Engineer: This site on the transcriptional regulator MraZ, from the PVC group, mixes oily aromatic side chains with acidic and basic ones. How does a 91-residue minibinder cover such a surface without burying an unpaired charge?

The target sequence is: MFYGEHEHSIDRKGRLIIPSKFREFFKENYVERFFITRGLDSCLFVFTEDEWKKQESRFKSLSFTNSEARQFNRLYFSGACEVNCDRQGRILVPQYLKDFAKIKREVVIVGVSNRIEIWSKELWQEFYKNTKDSFEKIAENIFGSGESPSLAN

The starting binder is: SVEKLLQLLKLLDQMAILFYRFFDENGIRDERLIREFGEEIDDALDNAMDALARSFSSENRAERREIERRAERDTARLFRRLARFFRRRRS

Here is the predicted structure of the unmutated complex.
Amino acid sequence: MFYGEHEHSIDRKGRLIIPSKFREFFKENYVERFFITRGLDSCLFVFTEDEWKKQESRFKSLSFTNSEARQFNRLYFSGACEVNCDRQGRILVPQYLKDFAKIKREVVIVGVSNRIEIWSKELWQEFYKNTKDSFEKIAENIFGSGESPSLAN
Amino acid sequence: SVEKLLQLLKLLDQMAILFYRFFDENGIRDERLIREFGEEIDDALDNAMDALARSFSSENRAERREIERRAERDTARLFRRLARFFRRRRS
């Protein structure tokens, strides 16, 4: 299980060090291969090989006559990149994924249970600012009787 | 529709981030508690991803709507469970 926020820099070659706590998990679980894909926001998802295989199994029979399925396939499968940690604990993030997530140099690496997310520091700060109302709604549900989920568009 | 399921996935992802941040900001370090919530969030994310895959594979609009409605109920249920859990922690 991955958790916590870790600020790092990506170097000129697109290499990014994985936080030491996450690397300890990799050693304990013999995790050697990872897959970087586009996230649901302007961020990147990083899956272990086992977690990625779960995603592949889940979606292996997508109908390509369905335009929504084709759009999803483009997001998750067409852009996915297999990577490894080097000896210094770094992974290479290809330029097209850096462009998607608008990553220039400063990043925030976030553990989200079964995956790692990579955010540009600027977009991470915007995410927190924009989601404080959702957090306040969770607090209201604790002290109030609101029925509507915070799924409003 | 698939768009609704993608919105639910995004909400669940954002909730996971906010949940762990809340624990960290409030000094909650109980490993059993963190694991239990992590497992519930993981289950909700897995169920939503499965719902998305089933919706992609279905050609029946009524079936896709039912998949969507169930995912919405499950997400709302998770929100309510988290709210109750937070109340117990603060009391």

Analyst: We can follow mutations to the binder, comparing each trial with the best so far, the working design. All structures and outcomes here come from computed predictions, not measurements.

Engineer: Hypothetically, would L6F, Y20F and F86V make this binder worse at binding the target or better?

Analyst: Better, by prediction, so all three enter the working design. Binder Phe6 keeps leucine's contact with target Phe72, now ring against ring. Binder Phe20 still rests on target Tyr3 without its hydroxyl, and binder Val86 picks up target Leu151. Improved nonpolar packing is plausible, though no single mutation can be credited.

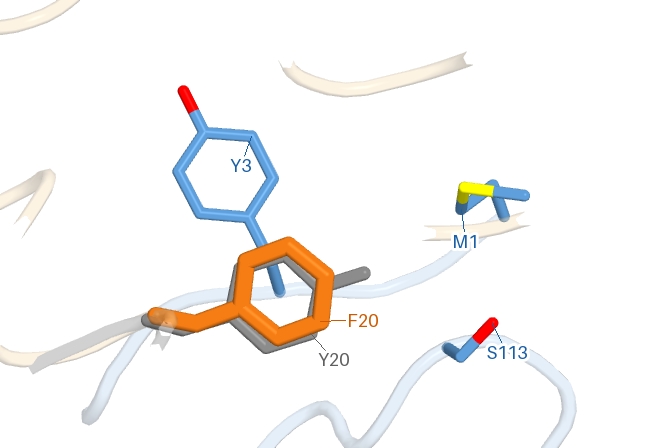
Y20F beside target Met1, Tyr3 and Ser113, with the old side chain gray, the new one orange and target residues blue. In every panel, a dashed line is a polar contact in that particular model; only those that persist from model to model count as bonds in the text.

Engineer: How would you describe the impact of F19A and E25P on binding?

Analyst: Negligible, the predictions suggest, and neither is kept. Binder Ala19 only grazes target Phe135, where the ring made contact, and binder Pro25 loses glutamate's hydrogen bond to target Tyr128. New contacts elsewhere, including binder Phe20 against target Val112, may compensate.

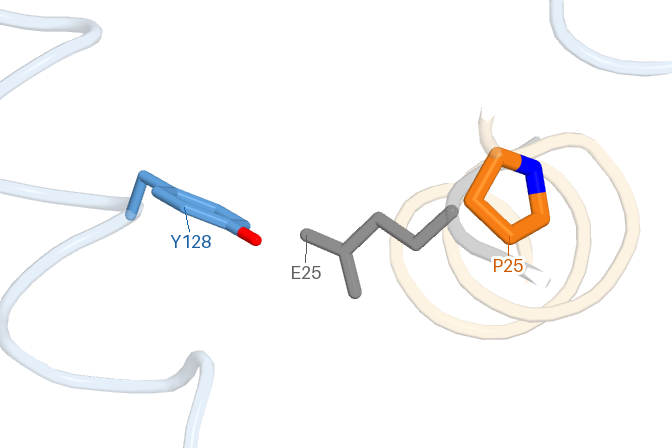
E25P beside target Tyr128.

Engineer: Describe the binding consequence of I17D with R87W.

Analyst: Decline, as modelled, so both are dropped. Binder Ile17 nestles against target Val112, Trp124 and Phe127. Aspartate loses the valine contact and puts a negative charge near target Glu117. That probably outweighs the contacts binder Trp87 makes around target Phe143.

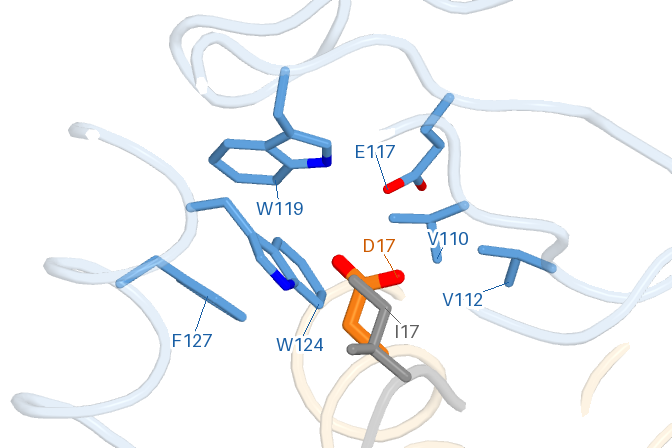
I17D among target Val112, Glu117, Trp124 and Phe127.

Engineer: Would L9F, D50W and A53W make binding worse or better?

Analyst: Worse, by prediction, and the working design stands. Binder Phe9 gains packing against target Leu40 and Phe45, and both tryptophans reach target Leu62. However, binder Asp50's salt bridge to target Arg58 disappears and the binder shifts, suggesting that the added bulk does not fit the original arrangement.

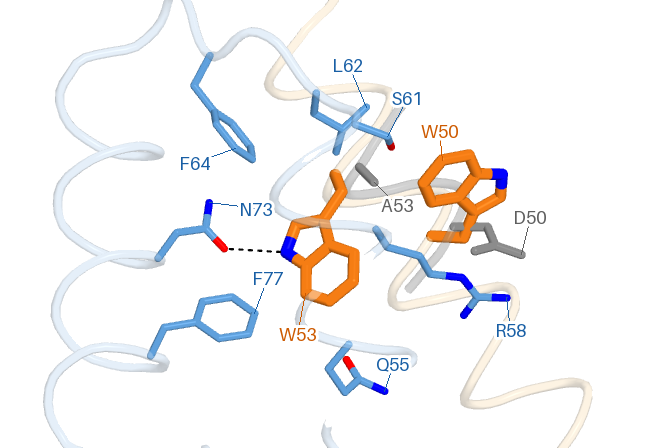
A53W and D50W near target Gln55, Arg58, Leu62 and Phe77.

Engineer: What impact would M49F and R90K have?

Analyst: A positive one is predicted, and both carry forward. Binder Phe49 retains methionine's contacts with target Arg58 and Phe59, though it loses target Tyr76. A flat, rigid ring can suit both an arginine and another aromatic. Binder position 90 has no stable contact either way, so M49F is the likelier contributor, without being isolated.

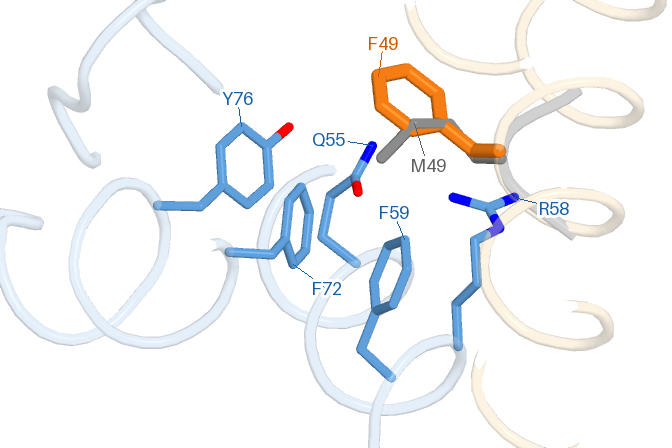
M49F near target Arg58, Phe59 and Tyr76.

Engineer: In brief, what is the consequence of D46E, F56E and A83V?

Analyst: A steep predicted decline, so none stays. Binder Phe56 lies against target Phe59, Leu62, Glu68, Ala69 and Phe72, whereas glutamate touches only target Asn66. Binder Glu46 preserves the salt bridge to target Arg58, and binder Val83 gains target Phe135. Vacating that mostly oily patch is therefore the likeliest cost.

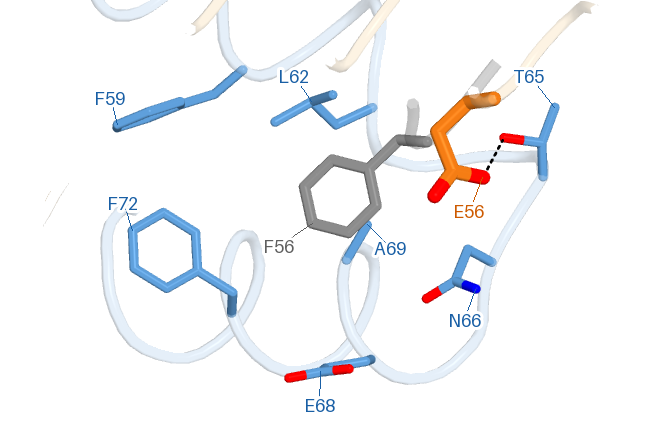
F56E near target Phe59, Leu62, Asn66 and Phe72.

Engineer: Would F56I with A83Y bind worse or better?

Analyst: Neither, as computed, so the working design is unchanged. Binder Ile56 still meets target Leu62, Ala69 and Phe72, but loses target Phe59 and Glu68. Binder Tyr83 adds packing around target Phe135 and Ala139, which alanine lacked. Isoleucine may be an adequate hydrophobic substitute, or the tyrosine may mask a loss.

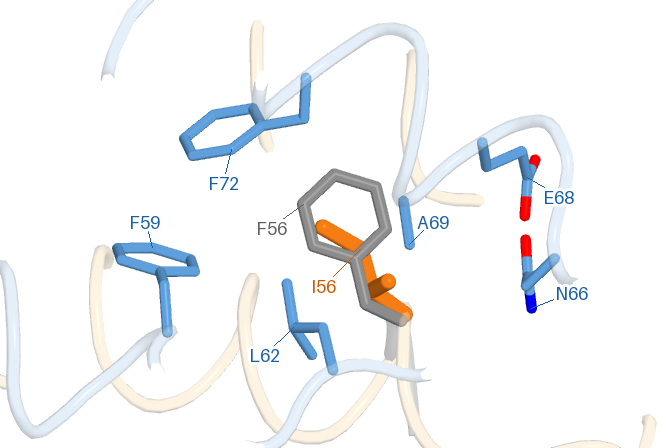
F56I near target Phe59, Leu62, Ala69 and Phe72.

Engineer: How would you describe the impact of R21Q and I34A?

Analyst: Negative, according to the predictions, and both are discarded. Binder Gln21 stays against target Tyr128 but lacks arginine's salt bridge to target Glu5. Binder Ala34 gives up isoleucine's packing and backbone hydrogen bond with target Tyr3. Either loss could matter.

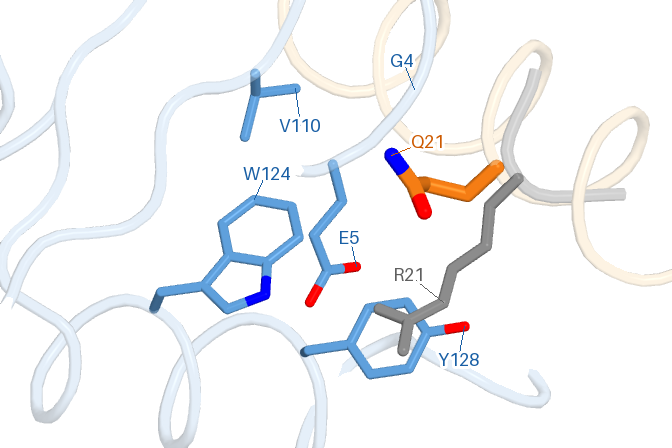
R21Q near target Glu5, Trp124 and Tyr128.

Engineer: Sum up the binding consequence of F49E and A83R.

Analyst: A large computed decline, so neither is retained. Binder Glu49 forms a salt bridge with target Arg58, and binder Arg83 forms one with target Glu136. Yet a carboxylate now replaces the ring beside target Phe59. The new ion pairs probably cannot repay the cost of pulling that charge out of water.

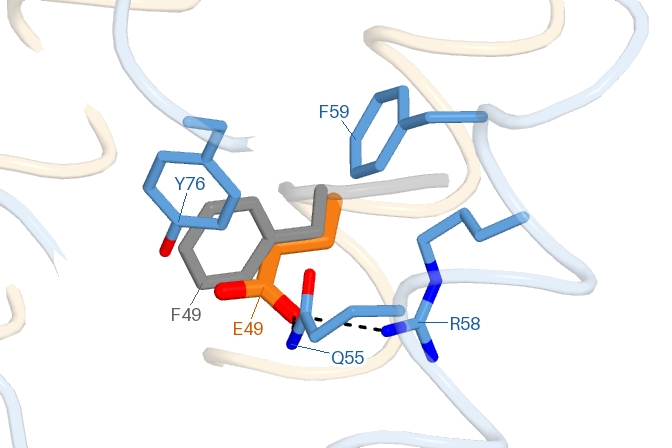
F49E near target Gln55, Arg58 and Phe59.

Engineer: Hypothetically, would Q14A and D42N make binding worse or better?

Analyst: Better, as modelled, and both join the working design. Binder position 14 trades contact with target Phe127 for target Thr131. Binder Asn42 rests against target Ser113 and Asn114, without aspartate's hydrogen bond to the serine, while binder Arg21 gains one to target Tyr128. Less polar side chains may be easier to bury, but the contacts offer no clear explanation.

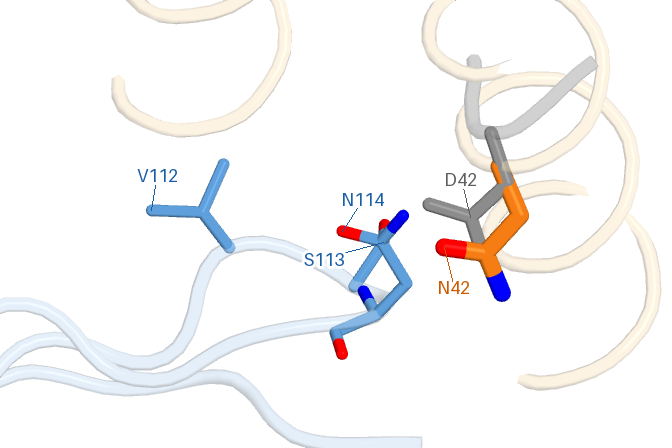
D42N beside target Val112, Ser113 and Asn114.

Engineer: What is the likely impact of G38Q and F79L?

Analyst: Negligible in the predictions, so neither is adopted. Binder Phe79 contacts target Phe135, Ala139 and Phe143, while leucine merely brushes target Ile142 and Phe143. Binder Gln38 meets target Met1 more fully than glycine does, perhaps offsetting that loss.

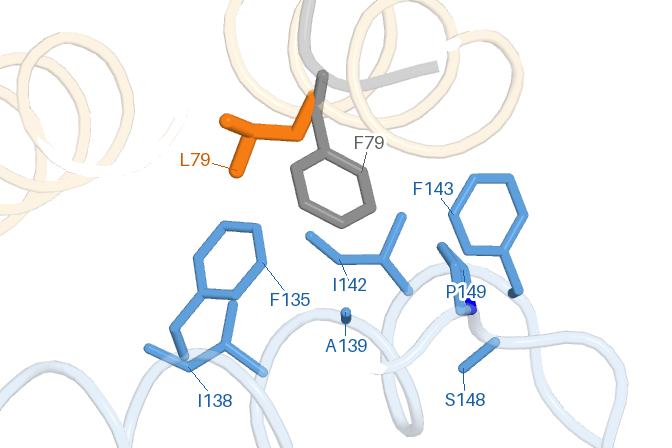
F79L near target Phe135, Ala139, Ile142 and Phe143.

Engineer: Give me a verdict on the consequence of V2S and D13R.

Analyst: Improvement is the prediction, and both are kept. Binder Asp13 pairs with target Arg115 but sits near the like charge of target Glu117. Arginine instead bridges to target Asp41 and Glu117 and lies against target Leu40 and Phe45. Target Arg115 now pairs with binder Asp46. Charge matching looks helpful, although binder Ser2 also replaces valine's packing with a backbone hydrogen bond to target Glu68.

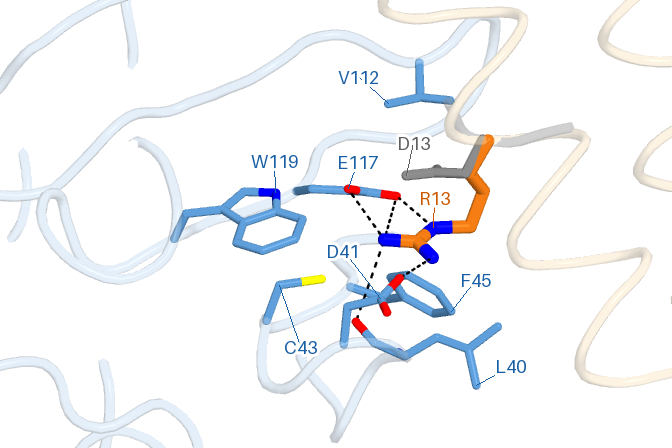
D13R among target Leu40, Asp41, Phe45 and Glu117.

Engineer: Would R21K, F56A and E72M leave binding worse or better?

Analyst: Much worse, by prediction, so the working design holds. Binder Lys21 keeps the salt bridge to target Glu5, though not the hydrogen bond to target Tyr128, and binder position 72 has little contact to lose. The main suspect is binder Ala56, too short to replace the ring against target Phe59, Ala69 and Phe72.

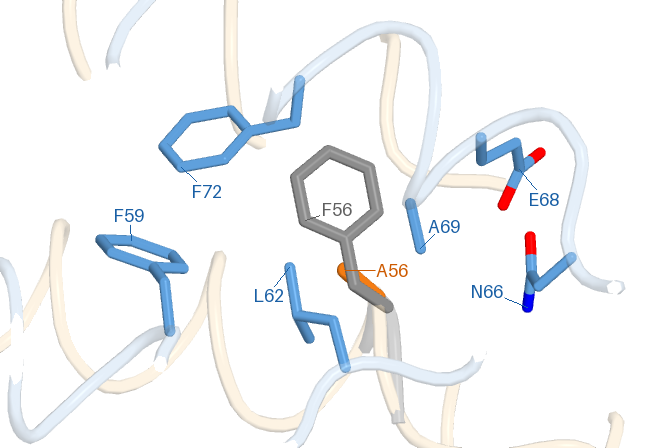
F56A near target Phe59, Leu62, Ala69 and Phe72.

Engineer: How would you describe the impact of K10R, F49L and D50S?

Analyst: Negative, as computed, and none carries forward. Binder Leu49 loses the ring's contacts with target Phe59 and Arg115, and binder Ser50 reduces a salt bridge with target Arg58 to a hydrogen bond. Binder Arg10 trades packing for a salt bridge to target Asp41, apparently too little compensation.

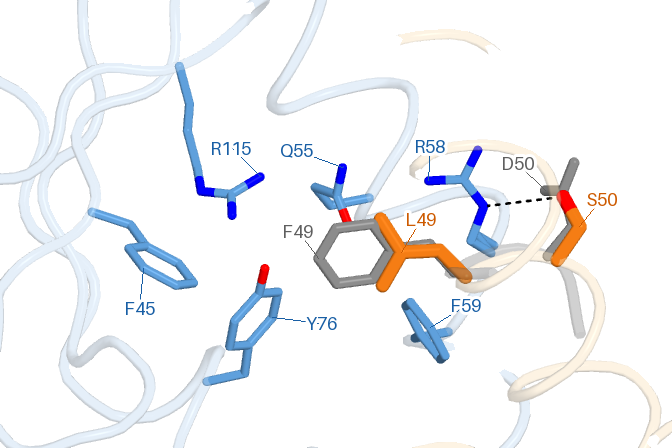
F49L and D50S near target Arg58, Phe59 and Arg115.

Engineer: Briefly, what is the consequence of R13H and A53E?

Analyst: A sharp predicted decline, so both are set aside. Binder His13 hydrogen-bonds to target Glu117 but loses both of arginine's salt bridges. Binder Glu53 keeps alanine's neighbours, target Arg58 and Phe59, while bringing charge against the aromatic ring. Both mutations could contribute.

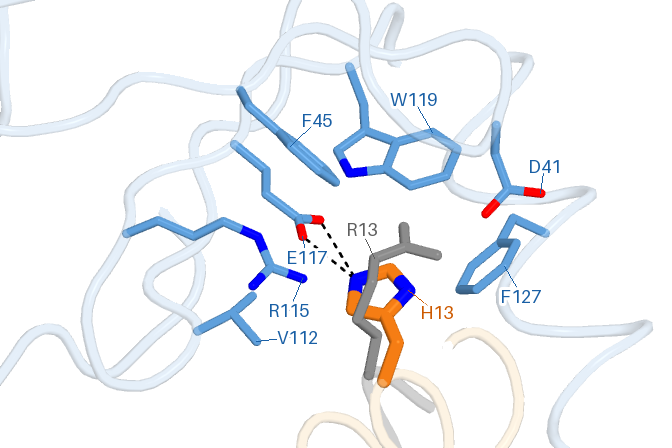
R13H near target Asp41, Phe45 and Glu117.

Engineer: Would L45M and F56N make this binder worse or better?

Analyst: Far worse in the modelled complex, and neither is kept. Binder Asn56 leaves target Phe59, Ala69 and Phe72 for the neighbouring target loop, and the binder's placement changes. Binder Met45 also loses leucine's contact with target Arg115. A polar amide seems poorly suited to covering the aromatic patch.

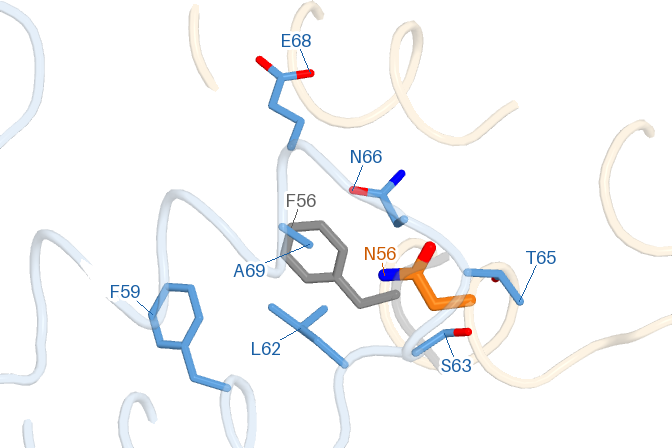
F56N near target Phe59, Leu62, Ser63, Thr65 and Asn66.

Engineer: What impact would L11Y and A76N have?

Analyst: Next to none is expected, so the working design remains. Binder Leu11 touches target Ile138 and Phe143, and binder Ala76 touches target Phe143 and Pro149. Both replacements meet target Leu151 instead, the asparagine hydrogen-bonding to its backbone. It looks like an even exchange.

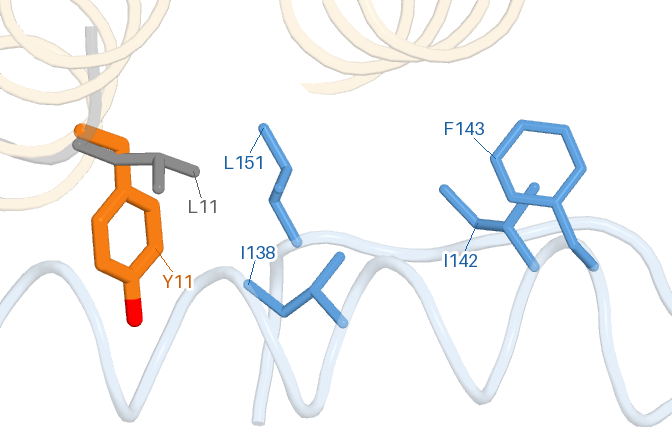
L11Y near target Ile138, Phe143 and Leu151.

Engineer: Describe the binding consequence of L45M, E72I and R80Y.

Analyst: None, essentially, by prediction, and they are not adopted. Binder Ile72 and Tyr80 turn glancing contacts into packing against target Phe143, while binder Met45 loosens contact with target Arg115. Tolerance of L45M here points toward F56N as the main cause of their earlier joint decline.

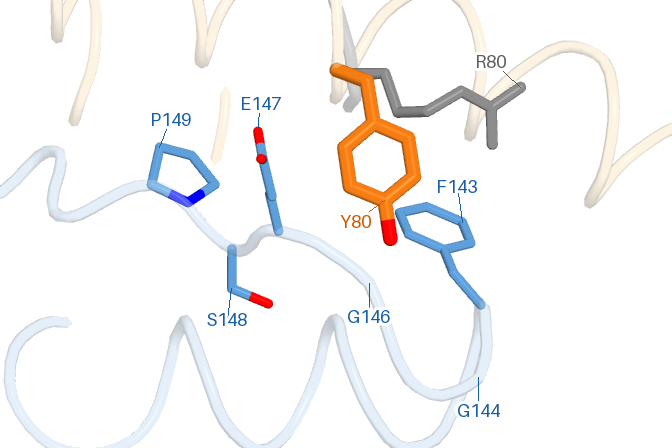
R80Y near target Phe143, Ser148 and Pro149.

Engineer: Which design comes out best overall?

Analyst: The one carrying V2S, L6F, D13R, Q14A, Y20F, D42N, M49F, F86V and R90K. It is predicted to bind far better than the start, with a confidently modelled interface.

Its sequence is: SSEKLFQLLKLLRAMAILFFRFFDENGIRDERLIREFGEEINDALDNAFDALARSFSSENRAERREIERRAERDTARLFRRLARFVRRRKS

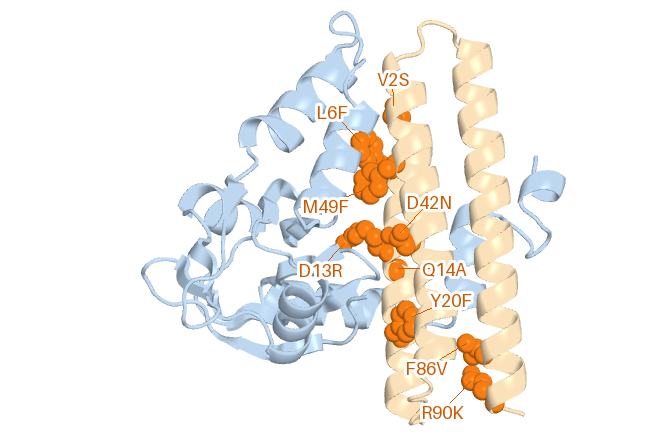
The final complex, with the target pale blue, the binder pale orange and side chains that differ from the start as orange spheres.

Engineer: So what does this target want from a binder?

Analyst: Because the mutations come in groups, each position's role is an inference. The predictions favor a hydrophobic centre on the binder's second helix: phenylalanine at 49 against target Arg58 and Phe59, a large nonpolar residue at 56 against target Ala69 and Phe72, and a small alanine at 53. On the first helix, they favor binder Ile17 against target Trp124 and Phe127, with phenylalanines at 6 and 20.

Around these, they favor matched charges: binder Arg13 for target Asp41 and Glu117, binder Arg21 for target Glu5, and binder Asp50 for target Arg58. Extra packing from the third helix brings no clear benefit.

In the binder, the predictions favor avoiding acids at 17, 49 and 53, tiny or polar residues at 56, and paired tryptophans at 50 and 53, even when those mutations create new contacts.